# Notebook: a nanobody against a DUF1801 domain protein

The target is a DUF1801 domain-containing protein from a Planctomycetaceae bacterium; the sequence used may be one domain of it. The binder is a nanobody of 120 residues, numbered straight along the chain rather than by an antibody scheme. Structures and binding effects alike are computational predictions here, not measurements.

Target sequence: MPTKKRPVKSAASEQPKRCEHDDSAAVSKYLEETDHPMKSVMESIRSAIVKSDRRITEGIKWNSPSFYLCGWFATMNLRSKESIVLVLHHGAKVKKESRLSETINDPSKLLKWLAADRATITFTSAEDFTKRRKALIAVIKQWADYQFASAQQV

Starting nanobody: QVQLQESGGGSVQAGGSLRLSCVASGSVSSISLMDWYRQAPGKQRELVAGIFSTGIIFYGDFVKGRFTISRDNAKNTVYLQMDSLKPEDTAVYYCAAQNFSRDSTDYFYWGHGTQVTVSS

A model of the two together, with the target as the first chain:
């Protein structure tokens, strides 16, 4: 008979230093205090990303709402009042040897690539987000899997 | 419910090769990751390799190019090709399947394991 147990993840992937990088309270406080016209869209993006994969956590990094899985990989750029830019990345420094841009399947061309390991998505309205939500989730799942896989390779 | 069955284990001499198979059945459409673990006597279970439903693959540190994971979606089967086997690869190898959905309470499954023995 198959043995059914609670999940045993790889030793490297079992929730890294949980409390330091998983701070939903800080993100909620940041969003409550921000004076951004598209605050509801920010919450929708946040929810879509976090709910897409139980491995993803969130916090404040680079003074902005950011998402974490074995390292920070996505950050909201909120400088414009007319849009929200989601930056997908592999940490602060560009990794020239990254194969992210070659690995991610993006048939709707959601991503604007800036380098081998970073791209942006710009949302201009709630309607724009709603139309592209499914494509966003598909890209996030792939980026999260890549982020995890990279951490296993050292 | 997902059921996993490993096969392909056995005994080989050092430098030899084996190919493990893991067949998934049941609610297979919910699987986000199928991976291999191994456990030698007296040691903790450790990650060997994995393949995500997105097609992305990863390997544990000790593999160093000796093992290759692959998938046949039509058969819901994941394979582990093990080459250049060493005595320290001797272990029970387990297949696992995981579901990353936050909506599911049943998100992880183990197979029964298959013995791999490498003689010097």
């Amino acid at each position: 008979m198959p043995t059914k147990k609670r999940p045993v993840k790889s030793a490297a992937s079992e929730q890294p230093k949980r409390c330091e990088h998983d701070d939903s309270a800080a993100v909620s406080k940041y969003l409550e205090e921000t004076d951004h016209p598209m605050k509801s869209v920010m919450e929708s993006i946040r929810s879509a990303i976090v709910k897409s994969d139980r491995r993803i956590t969130e916090g404040i990094k680079w003074n902005s709402p950011s998402f974490y899985l074995c390292g920070w990989f996505a950050t909201m750029n909120l400088r414009s009042k007319e849009s929200i830019v989601l930056v997908l990345h592999h940490g602060a420094k560009v990794k020239k040897e990254s194969r992210l841009s070659e690995t991610i399947n993006d048939p709707s061309k959601l991503l604007k690539w800036l380098a081998a390991d970073r791209a942006t998505i710009t949302f201009t309205s709630a309607e724009d987000f709603t139309k592209r939500r499914k494509a966003l989730i598909a890209v996030i799942k792939q980026w999260a899997d890549y982020q995890f896989a990279s951490a296993q390779q050292v | 419910q997902v059921q996993l069955q490993e096969s392909g284990g056995g005994s080989v001499q050092a430098g030899g090769s084996l190919r493990l198979s893991c067949v998934a059945s049941g609610s297979v459409s919910s699987i986000s990751l199928m991976d291999w673990y191994r456990q030698a006597p007296g040691k903790q279970r450790e990650l060997v390799a994995g393949i995500f439903s997105t097609g992305i693959i990863f390997y544990g540190d000790f593999v160093k190019g000796r093992f290759t994971i692959s998938r046949d979606n039509a058969k819901n089967t994941v394979y582990l090709q093990m080459d250049s086997l060493k005595p320290e690869d001797t272990a029970v190898y387990y297949c696992a399947a995981q579901n990353f959905s936050r909506d599911s309470t049943d998100y992880f499954y183990w197979g029964h394991g298959t013995q791999v023995t490498v003689s010097s």

## The site and the starting interface

The target site has two neighbouring parts. One is the segment V50 to I56, where a helix gives way to a loop: V50, K51 and S52 are helical, while D53, R54, R55 and I56 lie in the loop. The other is a helical surface formed by T103 and the stretch from K141 to Q152, where F148, A149 and Y146 offer hydrophobic or aromatic surface among polar and charged neighbours such as Q142 and D145.

The starting nanobody divides its work between two loops. CDR2 covers the helical surface: F52 rests on D145 and F148, T54 on Q142 with an H-bond to D145, I56 on T103, Q142, D145 and Y146, and F58 on F148, A149 and Q152. Framework residue L47 adds contact with Q152. CDR3 works along the loop segment, where the backbones of N99, F100, S101 and S104 H-bond to R54. F100 also packs against D53 and R55, Y107 packs against R54, and the side chain of R102 H-bonds to the backbone of V50 and I56.

Each round below mutates the best design so far, the parent. A mutant becomes the new parent only if its modelled interface improves.

## Round 1: I56→H / F58→I / F108→N

Two of these mutations fall in CDR2. I56 packs on T103, Q142, D145 and Y146 of the target, and F58 covers F148, A149 and Q152. The third, F108 in CDR3, has no steady target contact.

The modelled interface deteriorates sharply, and the parent stays. The prediction settles on no reliable pose, so new contacts can't be read. Histidine is more polar than isoleucine, and isoleucine lacks phenylalanine's ring, so a poorer hydrophobic fit is a plausible cause. The three changes can't be separated.

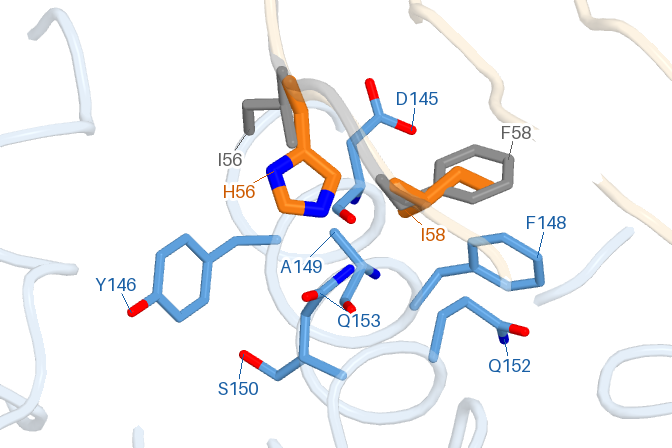
Close-up of I56→H and F58→I laid onto the earlier design's pose, with the old side chains gray, the new ones orange and target residues including D145, Y146, F148, A149 and Q152 blue. Throughout, dashed lines are the polar contacts of just the one model drawn; the text counts only contacts that most of the models share.

## Round 2: R102→K / S104→N

Both mutations are in CDR3. The R102 side chain H-bonds to the backbone of target V50 and I56 while packing on V50 and R54. S104 offers a backbone H-bond to R54.

The modelled interface deteriorates, so the parent is kept. K102 still packs on V50 and R54 but loses both H-bonds; N104 keeps its backbone bond, and the pose shifts. Lysine keeps the positive charge but has fewer H-bonding groups than arginine, which may be why the charge alone doesn't suffice.

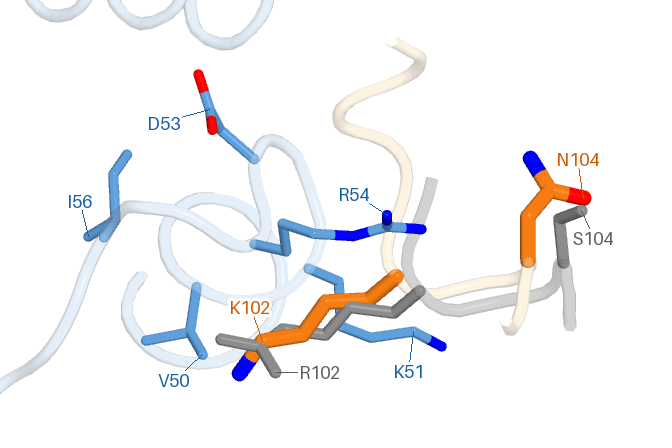
Close-up of R102→K and S104→N beside target residues V50, K51, D53, R54 and I56.

## Round 3: F100→L / S104→H

F100 packs on target D53 and R55 and shares a backbone-to-backbone H-bond with R54. S104 again starts with its backbone H-bond to R54.

This pair also makes the modelled interface deteriorate, and the parent stands. L100 keeps the backbone bond and the R55 contact but leaves D53, while H104 merely grazes R54. The pose shifts: F52 reaches R55 and R102 gains a backbone bond with K51, but I56 loses Q142. Leucine's smaller, ringless side chain probably covers less of the loop, though H104 may share the blame.

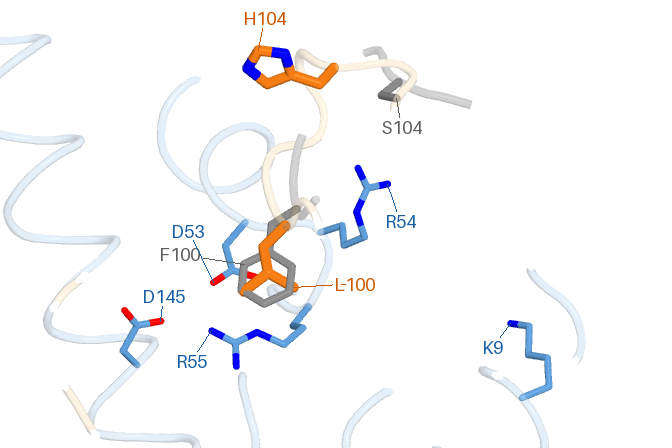
Close-up of F100→L and S104→H near target residues K9, D53, R54, R55 and D145.

## Round 4: R102→G / F108→Y

Here R102, with its H-bonds to the backbone of V50 and I56, becomes the smallest residue of all. F108, which has no steady partner on the target, becomes tyrosine.

The modelled interface deteriorates and the parent is unchanged. G102 has only a glancing contact with R54, and Y108 lightly meets R6, S10 and S13 near the target's N-terminus. As the pose shifts, the backbone H-bonds of Y59 to Q153 and N99 to R54 disappear. Glycine has no side chain to replace arginine's bonds, a likely part of the loss.

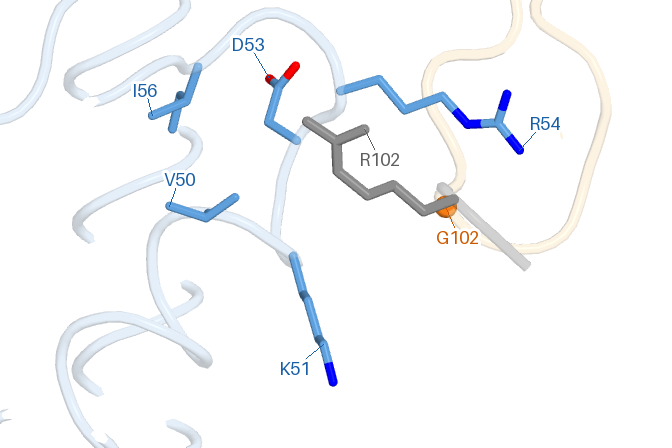
Close-up of R102→G beside target residues V50, K51, D53, R54 and I56.

## Round 5: S32→D / S101→A / F108→T

S32 in CDR1 has no steady target contact, nor does F108 in CDR3. S101 makes a backbone H-bond to R54.

The modelled interface improves, and this triple mutant becomes the parent. D32 now forms a salt bridge with K141. A101 only brushes R54, T108 finds no steady contact, and S104 loses its backbone bond to R54 as the pose shifts. The new pairing of opposite charges is the most visible gain, but no variant isolates it from the other two mutations.

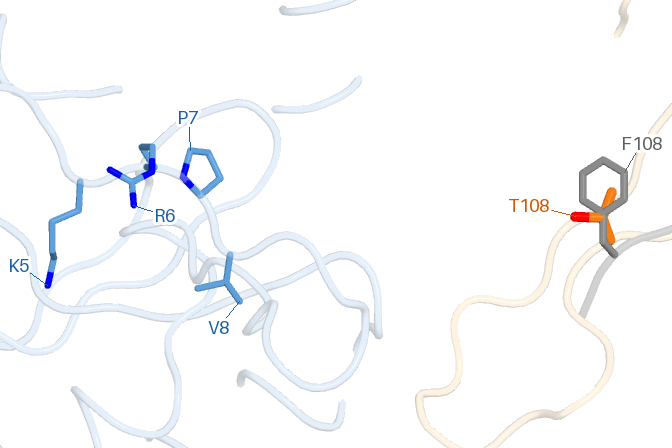
Close-up of F108→T, with target residues K5, R6, P7 and V8 drawn.

## Round 6: A101→Y / Y107→W

In the new parent, A101 lies lightly against target R54, while the ring of Y107 packs on that same residue.

The modelled interface deteriorates sharply, so the parent remains. Y101 does gain a backbone H-bond to R54, but W107 loses its steady contact, and the salt bridge from D32 to K141 breaks as the pose shifts. Both new side chains are bulkier than the old ones, and crowding may have pushed the nanobody out of register; which of them matters more is unclear.

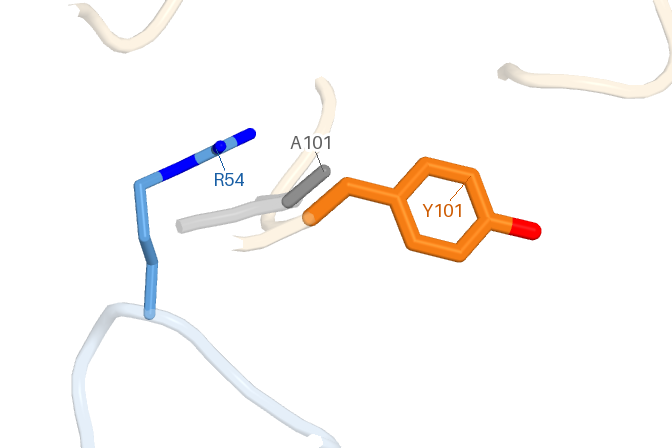
Close-up of A101→Y, the old binder laid onto the new pose, with target residue R54 drawn.

## Round 7: F52→T / T54→N

Both positions are in CDR2. F52 packs on target D145 and F148. T54 packs on K141 and Q142 and H-bonds to D145.

The result is a sharp deterioration of the modelled interface, and the parent holds. With no dependable pose, the fate of each contact is unknown. Threonine is much smaller than phenylalanine and has no ring to set against F148, which may contribute; the effect of N54 can't be judged separately.

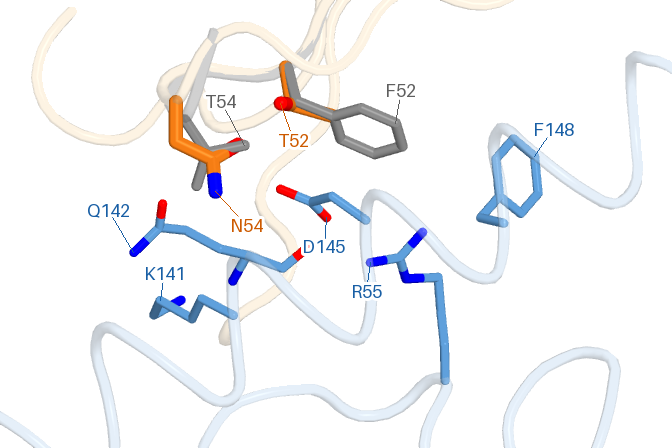
Close-up of F52→T and T54→N laid onto the earlier design's pose, with target residues R55, K141, Q142, D145 and F148.

## Round 8: F52→M / F100→L / A101→E

F52 sits on D145 and F148. F100 packs on D53 and R55, and its backbone bonds to R54. A101 has only a light touch on R54.

Again the modelled interface deteriorates sharply; the parent is retained. No trustworthy pose emerges. Two aromatic rings are gone at once, a reasonable suspect, since methionine and leucine are hydrophobic but not aromatic. The added negative charge of E101 can't be assessed on its own.

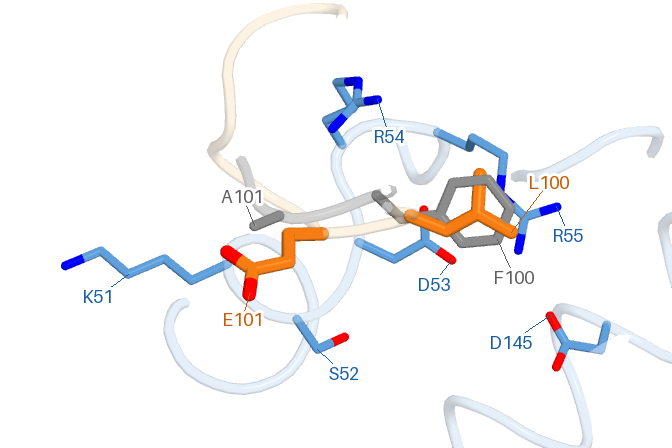
Close-up of F52→M's companion mutations F100→L and A101→E laid onto the earlier design's pose, with target residues K51 to R55 and D145.

## Round 9: F100→Y / R102→F

F100 keeps its place against D53 and R55. R102 now H-bonds through its side chain to the backbone of V50, D53 and I56, and packs on V50, K51 and R54.

The modelled interface deteriorates, and the parent carries on. Y100 retains the packing and the backbone-to-backbone bond with R54 but loses a second backbone bond to it. F102 packs only on K51, and the pose shifts. Phenylalanine has neither the charge nor the H-bonding groups of arginine, which fits the loss at 102.

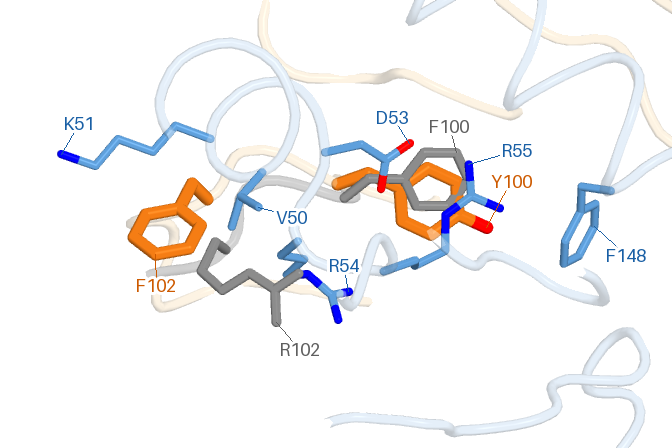
Close-up of F100→Y and R102→F, the old binder laid onto the new pose, with target residues V50, K51, D53, R54, R55 and F148.

## Round 10: F52→Y / Y107→W

F52 packs on D145 and F148 in CDR2; Y107 packs on R54 in CDR3. Both mutations keep an aromatic ring.

Even so, the modelled interface deteriorates sharply and the parent stays in place. The pose is too uncertain to read contacts from. Tyrosine adds a polar hydroxyl to the phenylalanine ring, which may sit badly here, but the tryptophan could equally be responsible.

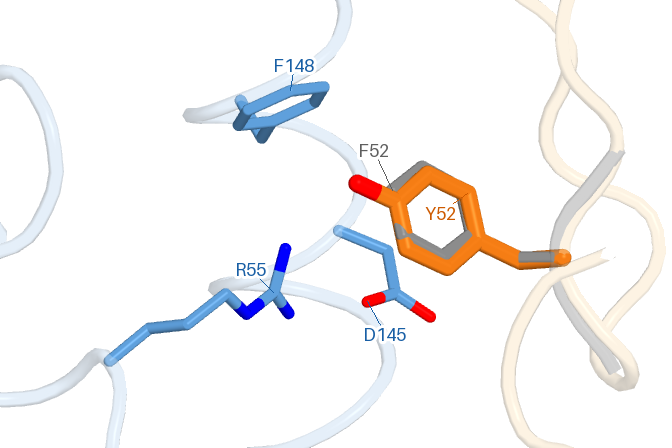
Close-up of F52→Y laid onto the earlier design's pose, with target residues R55, D145 and F148.

## Round 11: F58→L / F100→Y

F58 covers F148, A149 and Q152, and F100 packs on D53 and R55 with backbone bonds to R54.

The modelled interface deteriorates sharply, leaving the parent as it was. The model gives no firm pose. Leucine stays hydrophobic but loses the ring that faced F148, a possible weakness; the added hydroxyl at 100 remains a second candidate.

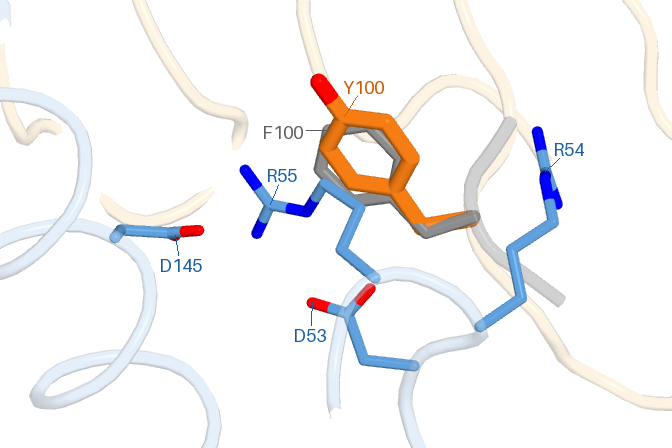
Close-up of F100→Y laid onto the earlier design's pose, with target residues D53, R54, R55 and D145.

## Round 12: S29→D / D106→K

S29 lies in CDR1 and D106 in CDR3. Neither has a steady contact with the target.

The modelled interface improves, and the double mutant becomes the parent. D29 and K106 still have no steady target contact, although the pose shifts. The contacts don't explain the gain, and nothing separates the two mutations.

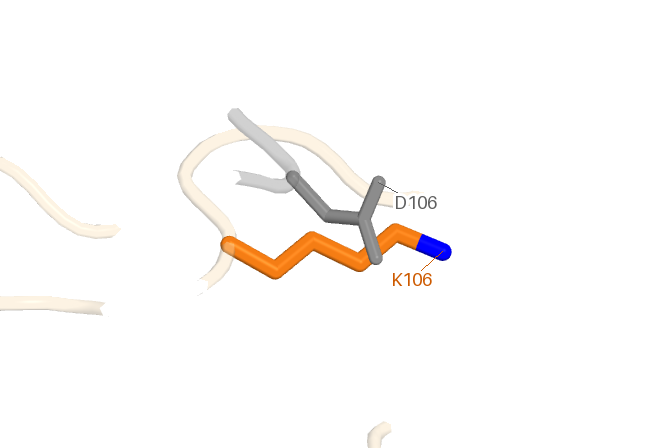
Close-up of D106→K, with no target residue close enough to be drawn.

## Round 13: D32→L / R102→W

D32 holds the salt bridge with K141. R102 packs on V50, K51 and R54, H-bonds through its side chain to the backbone of V50, R54 and I56, and shares a backbone-to-backbone bond with K51.

The modelled interface deteriorates sharply, and the parent is kept. No reliable pose comes back. Leucine can't form a salt bridge, and tryptophan lacks arginine's charge; losing either could hurt, and the round can't say which dominates.

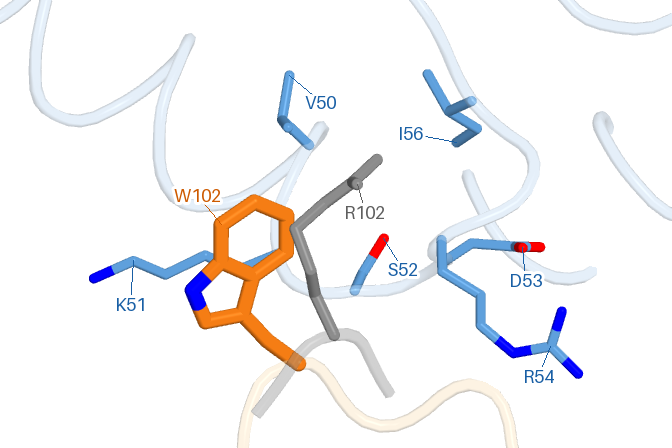
Close-up of R102→W laid onto the earlier design's pose, with target residues V50 to R54 and I56.

## Round 14: Y107→W / T108→A

Y107 packs on R54, and T108 makes only a faint contact with the same residue.

The modelled interface is essentially unchanged, so the parent isn't replaced. W107 still packs on R54, while A108 touches nothing steadily. The pose shifts, with Y37 meeting S10 and Q98 meeting A12. Another aromatic ring seems able to serve at 107 in this background.

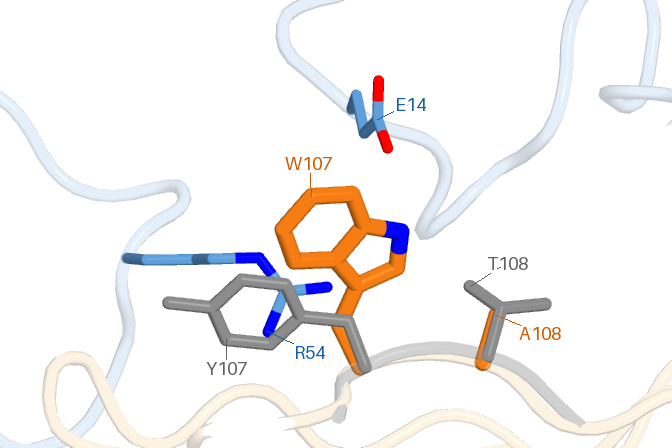
Close-up of Y107→W and T108→A, the old binder laid onto the new pose, with target residues E14 and R54.

## Round 15: L33→S / T105→D

L33 in CDR1 and T105 in CDR3 both lack steady target contacts.

The modelled interface improves, and the mutant becomes the parent. S33 and D105 still don't touch the target steadily. The changes appear elsewhere: S53 gains an H-bond to K141 and Q98 one to R54, while R102 loses its bond to the backbone of R54. How the two mutations bring this about isn't clear from the contacts.

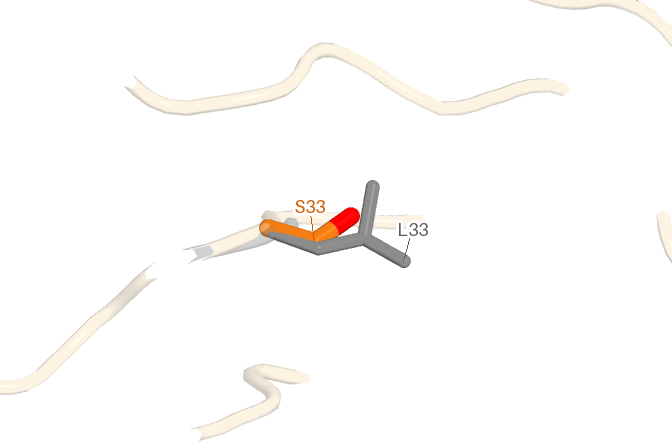
Close-up of L33→S, with no target residue close enough to be drawn.

## Round 16: I56→R / Y107→P

I56 packs on T103, D145 and Y146, and Y107 on R54.

The modelled interface deteriorates sharply, and the parent stands. No settled pose is available. Arginine puts a long, charged chain where a compact hydrophobic one had packed, and proline removes an aromatic ring; either could be costly.

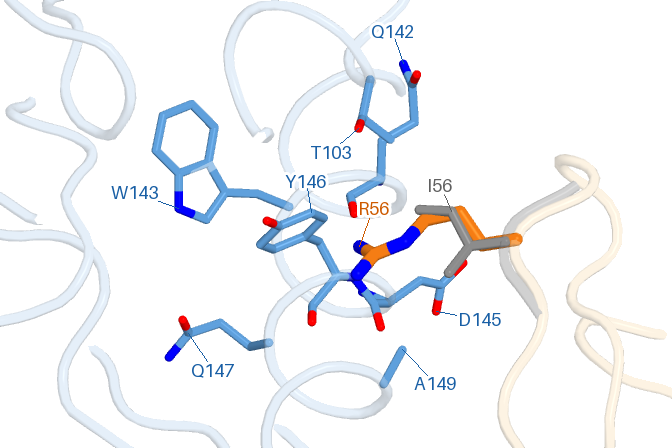
Close-up of I56→R laid onto the earlier design's pose, with target residues including T103, Q142, D145, Y146 and A149.

## Round 17: T54→V / F58→Y / A101→Q

T54 packs on K141 and Q142 and H-bonds to D145. F58 packs on F148, A149 and Q152. A101 lightly touches K51 and S52.

The modelled interface deteriorates sharply, and the parent is retained. This time the contacts are readable. V54 packs on Q142 and D145 but loses the H-bond and the K141 contact. Y58 and Q101 keep the contacts of their predecessors, yet S53 loses its bond to K141 and R102 its backbone bond with K51. Valine has no hydroxyl to H-bond with D145, a likely part of the loss.

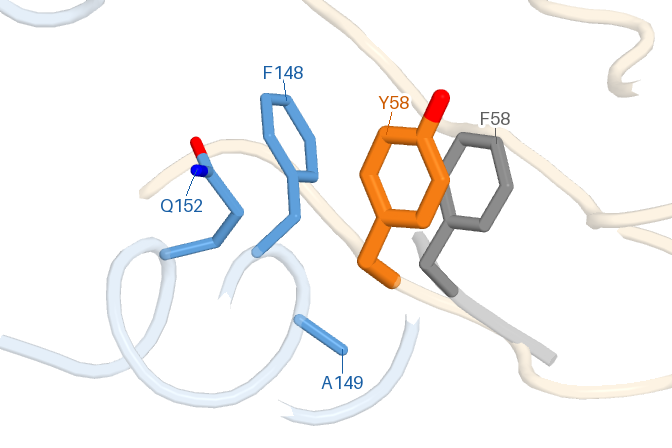
Close-up of F58→Y beside target residues F148, A149 and Q152.

## The final design

The best design is the parent set in round 15. It carries S29→D, S32→D, L33→S, S101→A, T105→D, D106→K and F108→T, and its modelled interface is far better than the starting one.

Final nanobody: QVQLQESGGGSVQAGGSLRLSCVASGSVDSIDSMDWYRQAPGKQRELVAGIFSTGIIFYGDFVKGRFTISRDNAKNTVYLQMDSLKPEDTAVYYCAAQNFARDSDKYTYWGHGTQVTVSS

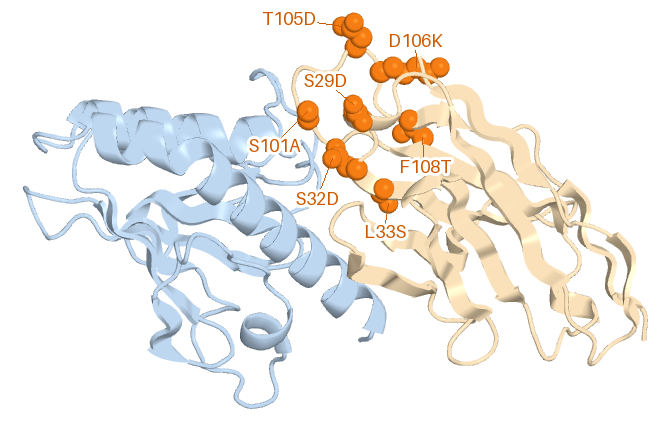
The whole final complex, with the target pale blue, the binder pale orange and the side chains that differ from the start shown as orange spheres.

## What this target wants from a binder

The predictions favor a hydrophobic CDR2 on the helical surface. Phenylalanine at 52 and 58 meets F148, and isoleucine at 56 meets T103, D145 and Y146. Every replacement tried at these positions belongs to a sharply worse round, including the close swaps to tyrosine, though always with other mutations alongside. T54 is best left as a small residue that can H-bond to D145; asparagine and valine both appear in failed combinations.

On the loop segment, R102 looks central. Lysine, glycine, phenylalanine and tryptophan all accompany a decline, which favors a side chain that can both pack and H-bond to the target's backbone. F100 is best kept as well: leucine and tyrosine never appear in an improved design. Position 107 favors an aromatic residue facing R54, but the evidence is mixed, since tryptophan holds level in one background and accompanies sharp losses in two others.

Near K141, an acidic residue at 32 offers a fitting opposite charge. At 101, small alanine belongs to the improved designs, while the larger tyrosine, glutamate and glutamine appear only in declining ones. The mutations at 29, 33, 105 and 106 come with gains but touch nothing steadily, so they are worth keeping in this design without being treated as rules. What the predictions advise against is trimming the CDR2 hydrophobics, adding polarity or charge among them, or giving up the arginine at 102.